Editing a nanobody against the glycine cleavage system H protein

The target was a bacterial glycine cleavage system H protein: MTNKVIKNLYYTKSDEWLKVEDDMGTVGITDYAQDQLGDIVYLEKIKKGKKLKQGEALTTIESVKAVSDVNTPVSGEVIEVNEKVMEDTSIINKEPYGEGWIAKINIDNKDELKKLMNNQEYSEYRKE

The starting binder was a nanobody of 112 residues: EVQLVESGGGLVQAGGSLRLSCVASGIIVSESRIAWYRQPPGNERDWVATIYEDEIYYADSVKGRFTVSRDNAKNTLYLQMNSLEPEDTATYYCWDIVTNIWGQGTLVTVSS

This is the structural model for those sequences.
């Protein structure tokens, strides 16, 4: 695996990451995902207050190559949206784990973490 | 109350084998994501393997030598460690991701 994978995050099989701080989860896409998509040109507007179930589409991301859903790793309510990324989607390509975060979720049910992977499990999963 | 109890550690010669057990109470092993970690003397805990339903993942350093399995009737996870090397010397822990509960650990010492 040549793509960066960050310690202390949770990962989905659809290439989202989750950083958990108490009951708040920060969500973005992995370095693998942004690399596969290429230059990101559009991110569908996310409504603050939107309630989601684990695996539902948080938003849709468009690149020069493809259109893909960004799925929420956990059930919860959107409490913050990264407005910088909405204005400049290239931040996702440059810093997918840093300033390229997409939304913050108030987590409904931490039991759902059992369906997510740690960084090393994700690295193993993505060995093609 | 959730508890994870590791056992089966001990002193073994290089090239030998050991089987570790992780007995769970307060959670159902067949429905949980549980990982084996190890902490070599003076070092941080390193991930070894994870099992959740049909998914099993291994660290590169143990792949082919270690096998995770479970006995759902006994609510127990196992770590079968073969072809042990001195670098495998560590305290081995099991960990449940949801509860963030660790066992007390079981010491494995591999002598050359």
């Amino acid at each position: 695996m040549t793509n960066k994978v960050i310690k202390n995050l949770y990962y989905t099989k659809s290439d989202e990451w989750l950083k958990v701080e108490d009951d708040m989860g920060t969500v973005g896409i992995t370095d693998y995902a942004q690399d596969q998509l290429g230059d990101i040109v559009y991110l569908e507007k996310i409504k603050k207050g939107k309630k989601l179930k684990q695996g539902e589409a948080l938003t849709t991301i468009e690149s020069v190559k493809a259109v893909s859903d960004v799925n929420t790793p956990v059930s919860g309510e959107v409490i913050e949206v990264n407005e910088k990324v909405m204005e400049d989607t290239s931040i996702i390509n440059k810093e997918p784990y840093g300033e390229g975060w997409i939304a913050k979720i108030n987590i409904d049910n931490k039991d759902e973490l059992k369906k997510l992977m740690n960084n090393q499990e994700y690295s193993e999963y993505r060995k093609e | 109350e959730v508890q994870l109890v590791e056992s089966g550690g001990g002193l073994v010669q290089a090239g030998g084998s050991l089987r570790l057990s992780c007995v769970a109470s307060g959670i159902i092993v067949s429905e949980s994501r549980i990982a084996w970690y190890r902490q070599p003397p003076g070092n941080e805990r390193d991930w070894v393997a994870t099992i959740y339903e049909d998914e099993i993942y291994y660290a590169d350093s143990v792949k082919g030598r270690f096998t995770v399995s479970r006995d759902n009737a006994k609510n127990t996870l196992y770590l079968q460690m073969n072809s042990l090397e001195p670098e495998d010397t560590a305290t081995y822990y099991c960990w449940d991701i949801v509860t963030n509960i660790w066992g007390q650990g079981t010491l494995v010492t591999v002598s050359s």

The site combined helical residues of the target (Lys114, Lys115, Asn119 to Glu121, Glu124, Tyr125 and Lys127) with Tyr10 on a strand and loop residues Lys7 to Leu9, Lys13 and Leu116 to Asn118. Numbering is sequential along each chain and follows no antibody scheme. Below, residues from 31 to 100 are the binder's, and all others are the target's.

Every structure and outcome here was computed, and none was measured. Each candidate was built on and compared with the baseline, the best design so far.

The first candidate changed Val98 to Leu in CDR3, and predicted binding suffered badly. Valine had rested against the target's Asp111 and Lys114. The longer leucine may not have fitted there, but the candidate had no reliable binding position to inspect.

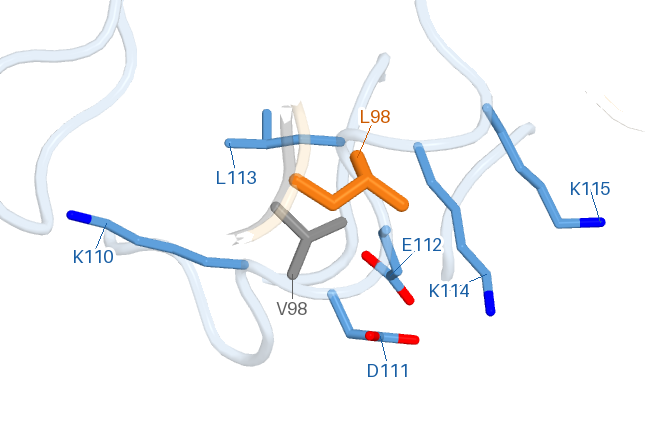
Val98 to Leu, overlaid on the earlier pose near Asp111 and Lys114, with the old side chain gray, the new one orange and target residues blue. In every panel, a dashed line is a polar contact in that particular model; the description keeps to bonds found in a majority of the models.

Glu31 to Asp in CDR1, with Tyr52 to Phe in CDR2, was expected to weaken binding greatly. Glu31 had grazed the target's Lys114, while Tyr52 lay against Lys114 and Lys115. Both edits were conservative, yet the complex became too uncertain to reveal a cause.

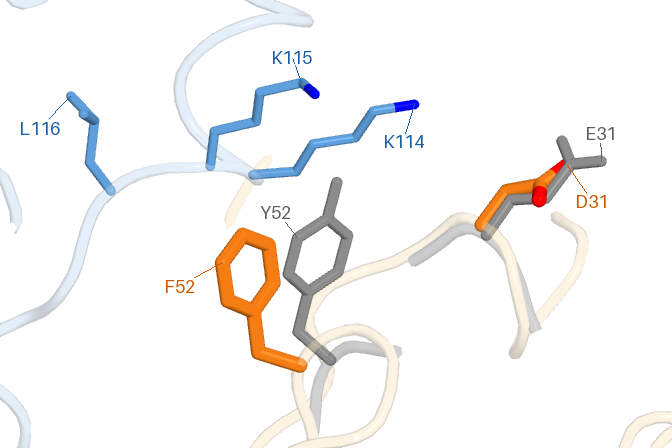
Glu31 to Asp and Tyr52 to Phe, overlaid on the earlier pose near target Lys114 to Leu116.

Thr50 to Tyr in CDR2 left the modelled hold much looser. Threonine had fitted against the target's Glu121 and hydrogen-bonded to it. No trustworthy pose emerged, perhaps because a large ring could not fit where a small hydroxyl side chain had.

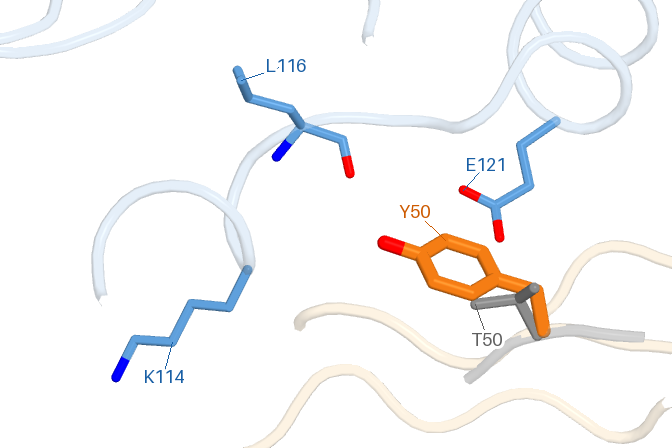
Thr50 to Tyr, overlaid on the earlier pose near target Lys114, Leu116 and Glu121.

With Glu31 to Asp and, in CDR3, Ile97 to Gln, predicted affinity exceeded the baseline's. Asp31 made a backbone hydrogen bond with the target's Lys114. Gln97 traded isoleucine's packing on Tyr10, Leu113 and Lys114 for a hydrogen bond to the Leu113 backbone, and Val98 left Asp111. The new polar contacts may have outweighed the lost packing, though neither edit could be credited alone. Both were carried forward.

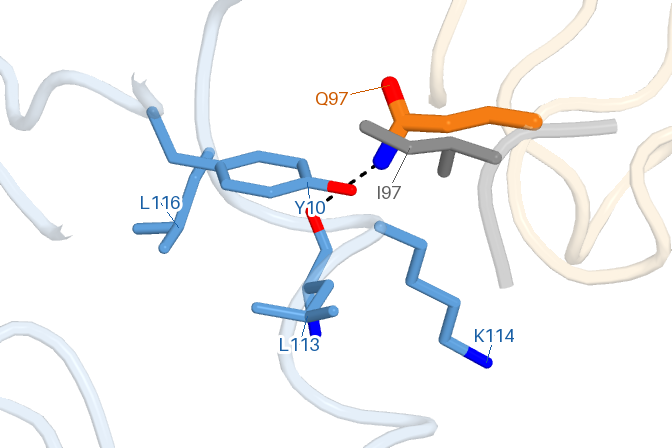
Ile97 to Gln beside target Tyr10, Leu113, Lys114 and Leu116.

Asp31 to Asn with Tyr52 to Phe made no real difference to computed binding. Asn31 kept the backbone hydrogen bond with the target's Lys114, and Phe52 still lay against Lys114 and Lys115. The charge and the hydroxyl seemed dispensable in this setting, but the baseline stayed.

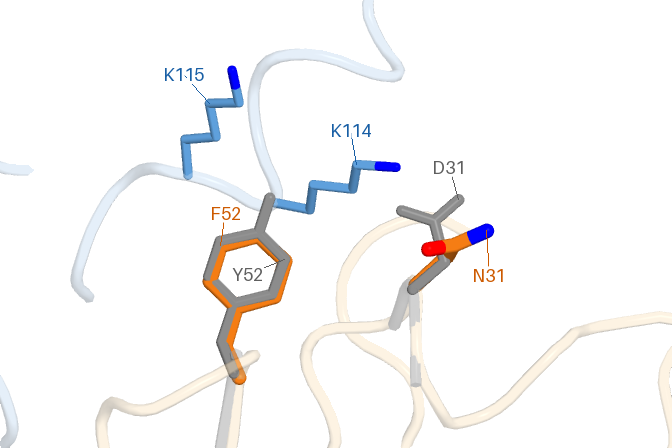
Asp31 to Asn and Tyr52 to Phe beside target Lys114 and Lys115.

When Trp95 went to Gly in CDR3, predicted binding improved. Neither residue steadily touched the target, so the effect was probably indirect, with the loop settling differently once the bulky ring was gone. Glu53 gained a salt bridge to the target's Lys115 and Val98 reached Leu113, while Arg33 left Met117 and Gln97 lost its Leu113 bond. This became the baseline.

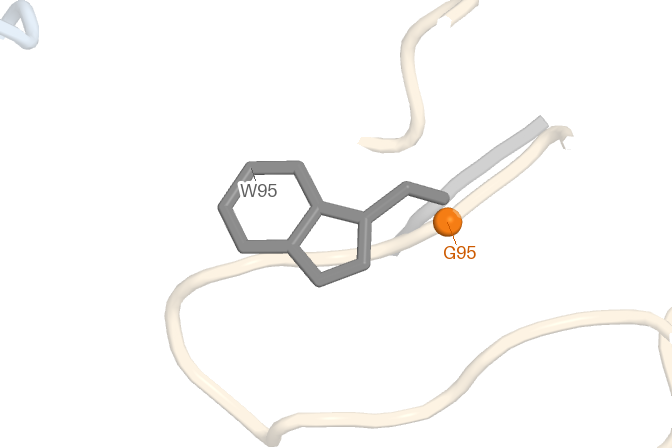
Trp95 to Gly, with no target residue close enough to draw.

Asp31 to Trp, with Glu55 to Phe in CDR2, was expected to cost a great deal of affinity. In this baseline Asp31 formed a salt bridge with the target's Lys114, and Glu55 with Lys13. Aromatic rings cannot supply that charge pairing, which may be why no dependable pose was found.

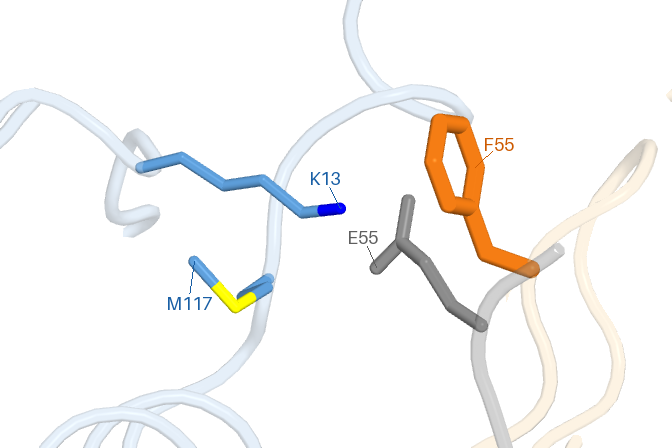
Glu55 to Phe beside target Lys13 and Met117.

Asp31 to Val and Tyr52 to Leu left the computed grip far weaker, again without a credible pose. Valine could not pair with the charge of the target's Lys114, and leucine offered no flat face for the Lys114 and Lys115 side chains. Either could have mattered.

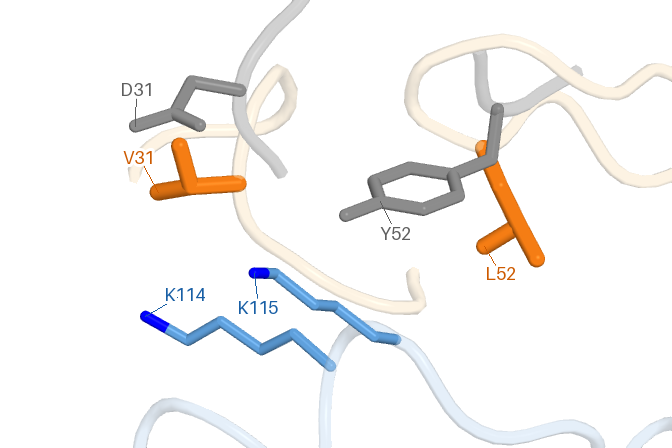
Asp31 to Val and Tyr52 to Leu beside target Lys114 and Lys115.

The predicted affinity of Tyr57 to Leu, in CDR2, trailed the baseline's. Tyrosine had covered the target's Met117, Glu121 and Tyr125, whereas leucine touched only Glu121 and Glu124. A new salt bridge from Asp54 to Lys13 apparently did not repay the lost hydrophobic packing.

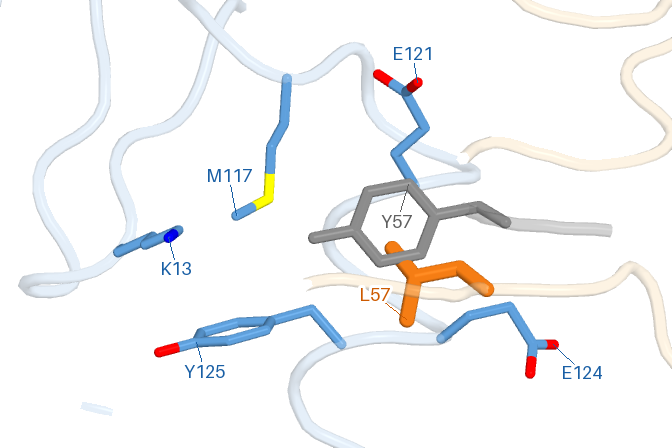
Tyr57 to Leu among target Lys13, Met117, Glu121, Glu124 and Tyr125.

Glu53 to Thr and Tyr58 to Val, both in CDR2, brought a loss in modelled binding. Thr53 gave up the salt bridge to the target's Lys115, and Tyr52 slipped off Lys114. Position 58 only brushed Glu124 either way, making the lost charge the likelier cause.

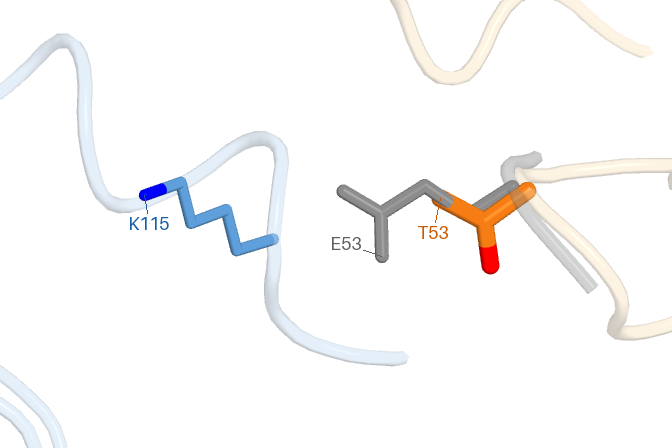
Glu53 to Thr beside target Lys115.

With Glu53 to Asp and Glu55 to Arg, predicted binding fell steeply. The glutamates had paired with the target's Lys115 and Lys13. The new pose was unreliable, but plausibly aspartate fell short of the first lysine while arginine repelled the second.

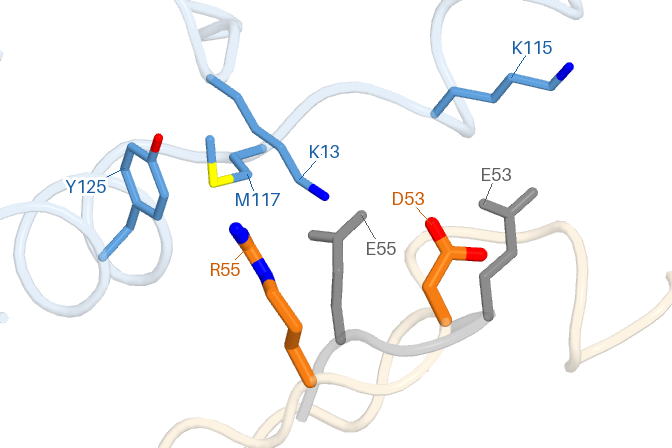
Glu53 to Asp and Glu55 to Arg near target Lys13, Lys115, Met117 and Tyr125.

Tyr52 to Phe with Glu53 to Asp was also expected to weaken binding greatly. Phe52 kept the target's Lys115 but lost Lys114, Asp53 made no steady contact, and Tyr57 left Met117. Gains elsewhere, including a salt bridge from Glu44 to Lys7, did not compensate. Position 53 appeared to need glutamate's length as well as its charge.

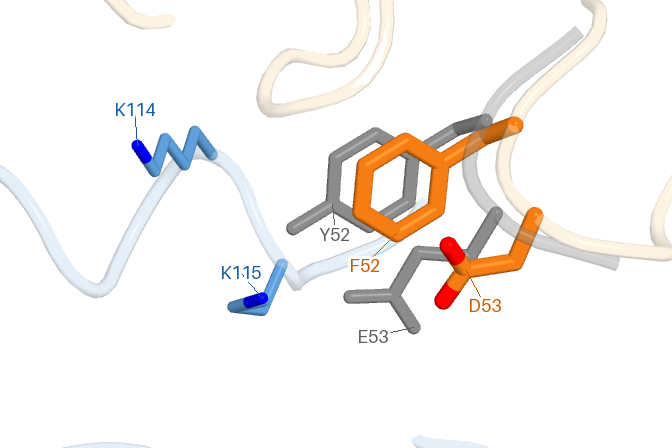
Tyr52 to Phe and Glu53 to Asp beside target Lys114 and Lys115.

Tyr57 to Asn loosened the predicted hold sharply. The small, polar asparagine lost steady contact with the target, presumably leaving Met117 and Tyr125 uncovered. Asp31 also lost its salt bridge, and new polar contacts from framework residues Tyr37, Glu44 and Trp47 were not enough.

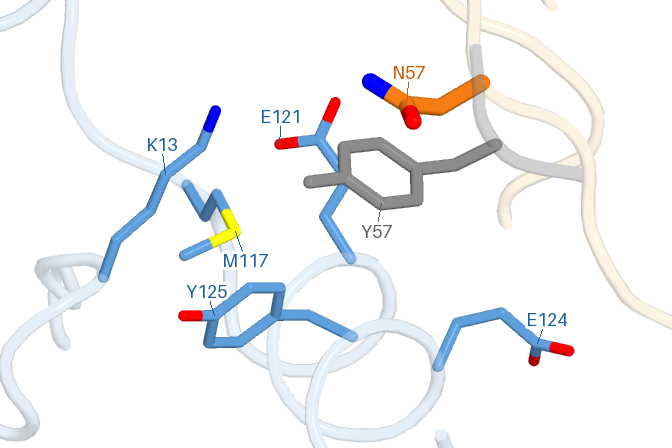
Tyr57 to Asn among target Lys13, Met117, Glu121, Glu124 and Tyr125.

The computed affinity of Tyr57 to Trp fell below the baseline's. The larger ring touched the target's Glu121, Glu124 and Tyr125 but missed Met117. Asp31 lost its salt bridge and Glu55 its packing on Lys13, suggesting that the extra bulk disturbed the fit.

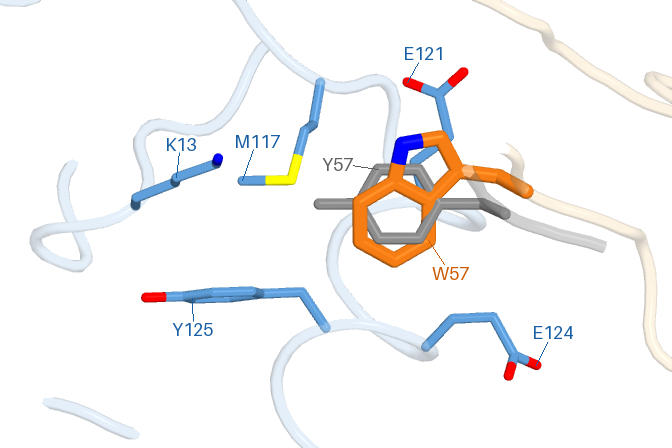
Tyr57 to Trp among target Lys13, Met117, Glu121, Glu124 and Tyr125.

Val98 to Leu, tried on the current baseline, produced a gain in predicted binding. Valine had touched the target's Leu113, whereas leucine settled against Asn8, Tyr10 and Asn118. Arg33 gained contacts with Lys115 and Leu116, and Asp31 swapped its backbone bond with Lys114 for packing. The same edit had fared badly in the starting design, so the intervening edits, perhaps the nearby Gly95 and Gln97, seemed to have given it room. Leu98 was kept.

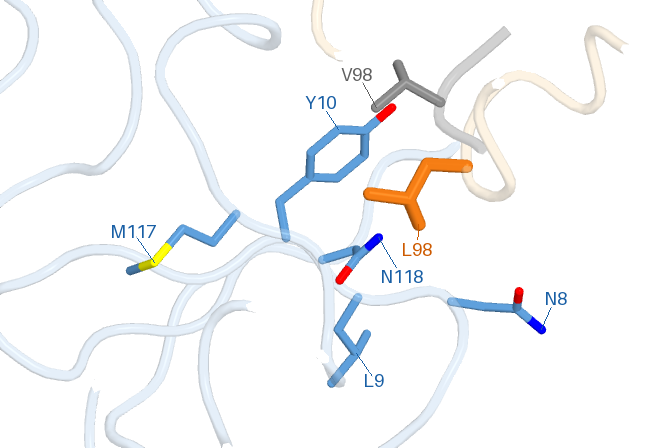
Val98 to Leu near target Asn8, Tyr10 and Asn118, with the old binder overlaid on the new pose.

With Tyr57 to Met and, in CDR3, Asn100 to Asp, modelled binding improved. Flexible methionine left the target's Glu124 but kept Met117, Glu121 and Tyr125, a combination that leucine, asparagine and tryptophan had all failed to hold. Position 100 made no steady contact either way. Trp47 and Gln97 gained hydrogen bonds with Gln120 and Asp31 regained its backbone bond, while Arg33 shed its recent gains. Both edits entered the baseline, their separate effects unknown.

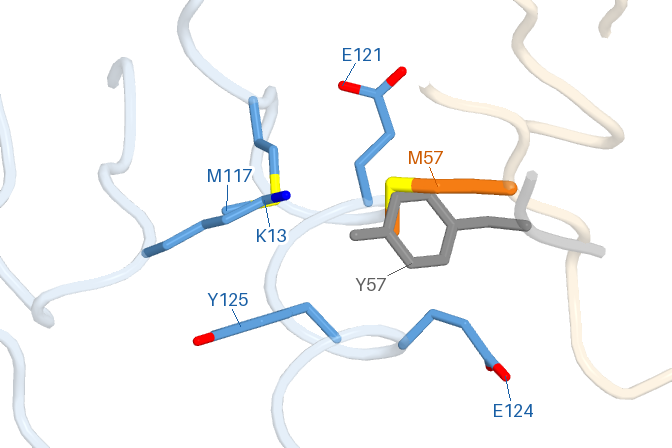
Tyr57 to Met among target Lys13, Met117, Glu121, Glu124 and Tyr125.

Asp31 to Glu and Leu98 to Val were expected to weaken binding severely. Glu31 kept the backbone bond with the target's Lys114 but lost the salt bridge, and Val98 no longer reached Asn8. Both losses suggested that side chain length mattered, even with similar chemistry.

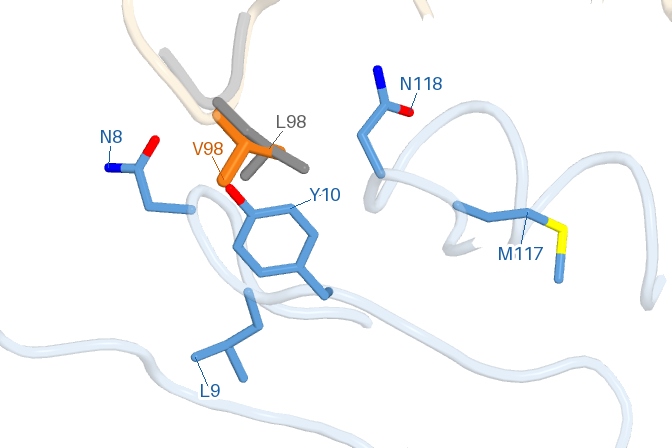
Leu98 to Val near target Asn8, Tyr10 and Asn118.

Asp31 to Glu with Gln97 to Phe left the predicted hold far looser. The salt bridge to the target's Lys114 again disappeared. Gln97 had come to rest on Lys7 and hydrogen-bond to Asn119 and Gln120, while phenylalanine, with no polar group, only skimmed that area.

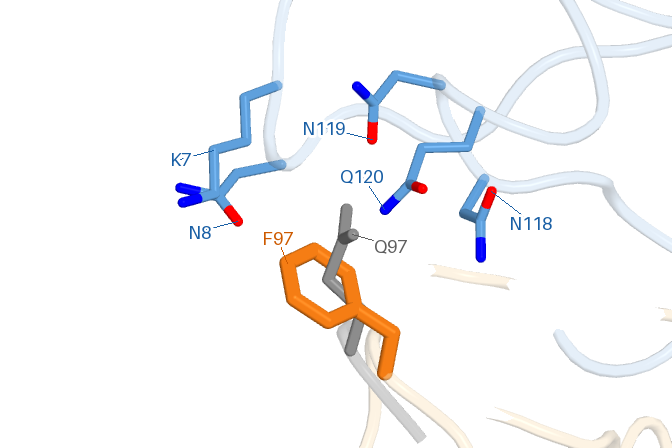
Gln97 to Phe near target Lys7, Asn8 and Asn118 to Gln120.

With Gln97 to Ile and Leu98 to Ala, computed affinity trailed far behind the baseline's. Ile97 lost glutamine's hydrogen bonds and merely brushed the target's Asn118, and little Ala98 retained only Tyr10. Together they appeared to strip away most of CDR3's grip.

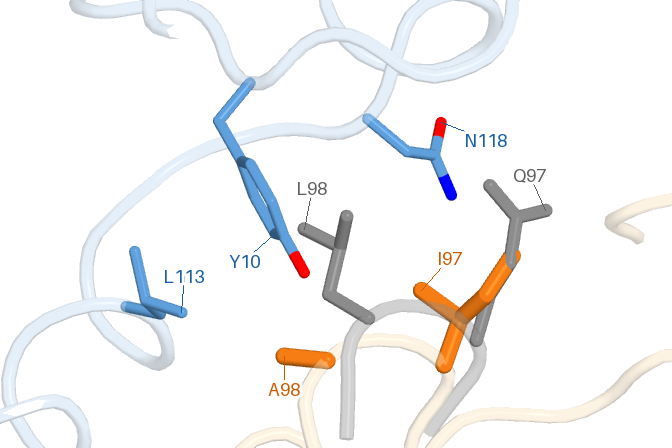
Gln97 to Ile and Leu98 to Ala near target Tyr10, Leu113 and Asn118, with the old binder overlaid on the new pose.

The best design overall carried Glu31 to Asp, Tyr57 to Met, Trp95 to Gly, Ile97 to Gln, Val98 to Leu and Asn100 to Asp. It was predicted to bind far better than the start, with a confidently modelled interface.

Its sequence was: EVQLVESGGGLVQAGGSLRLSCVASGIIVSDSRIAWYRQPPGNERDWVATIYEDEIMYADSVKGRFTVSRDNAKNTLYLQMNSLEPEDTATYYCGDQLTDIWGQGTLVTVSS

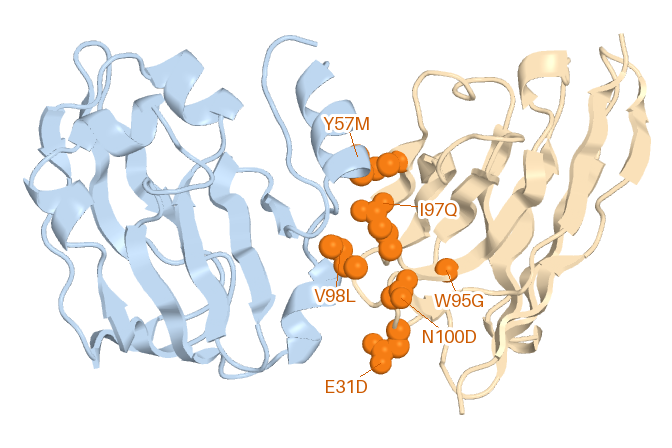
The final complex, with the target pale blue, the binder pale orange and side chains that differ from the start as orange spheres.

The predictions favored a binder that met the target's lysines with acids of the right length: Asp31 for Lys114, Glu55 for Lys13 and probably Glu53, although its bridge to Lys115 was not among the final contacts. They also favored an aromatic ring at 52 across Lys114 and Lys115, and a small Thr50 against Glu121. At 57 they preferred a side chain covering both Met117 and Tyr125, as methionine and tyrosine did. In CDR3 they favored polar Gln97 for Asn119 and Gln120, with Leu98 against Asn8, Tyr10 and Asn118 once Gly95 and Gln97 were in place.

Arg33, paired with the target's Glu121 and the Lys114 and Leu116 backbone, also carried the interface, as did Tyr37 at Asn118, Trp47 at Gln120 and Lys63 at Glu124, though none was ever edited. The predictions argued against bulk at 50, and against leucine, asparagine or tryptophan at 57. From paired edits, and so less certainly, they also discouraged hydrophobic residues at 31, 55 and 97, a positive charge facing Lys13, and shorter side chains at 53 and 98.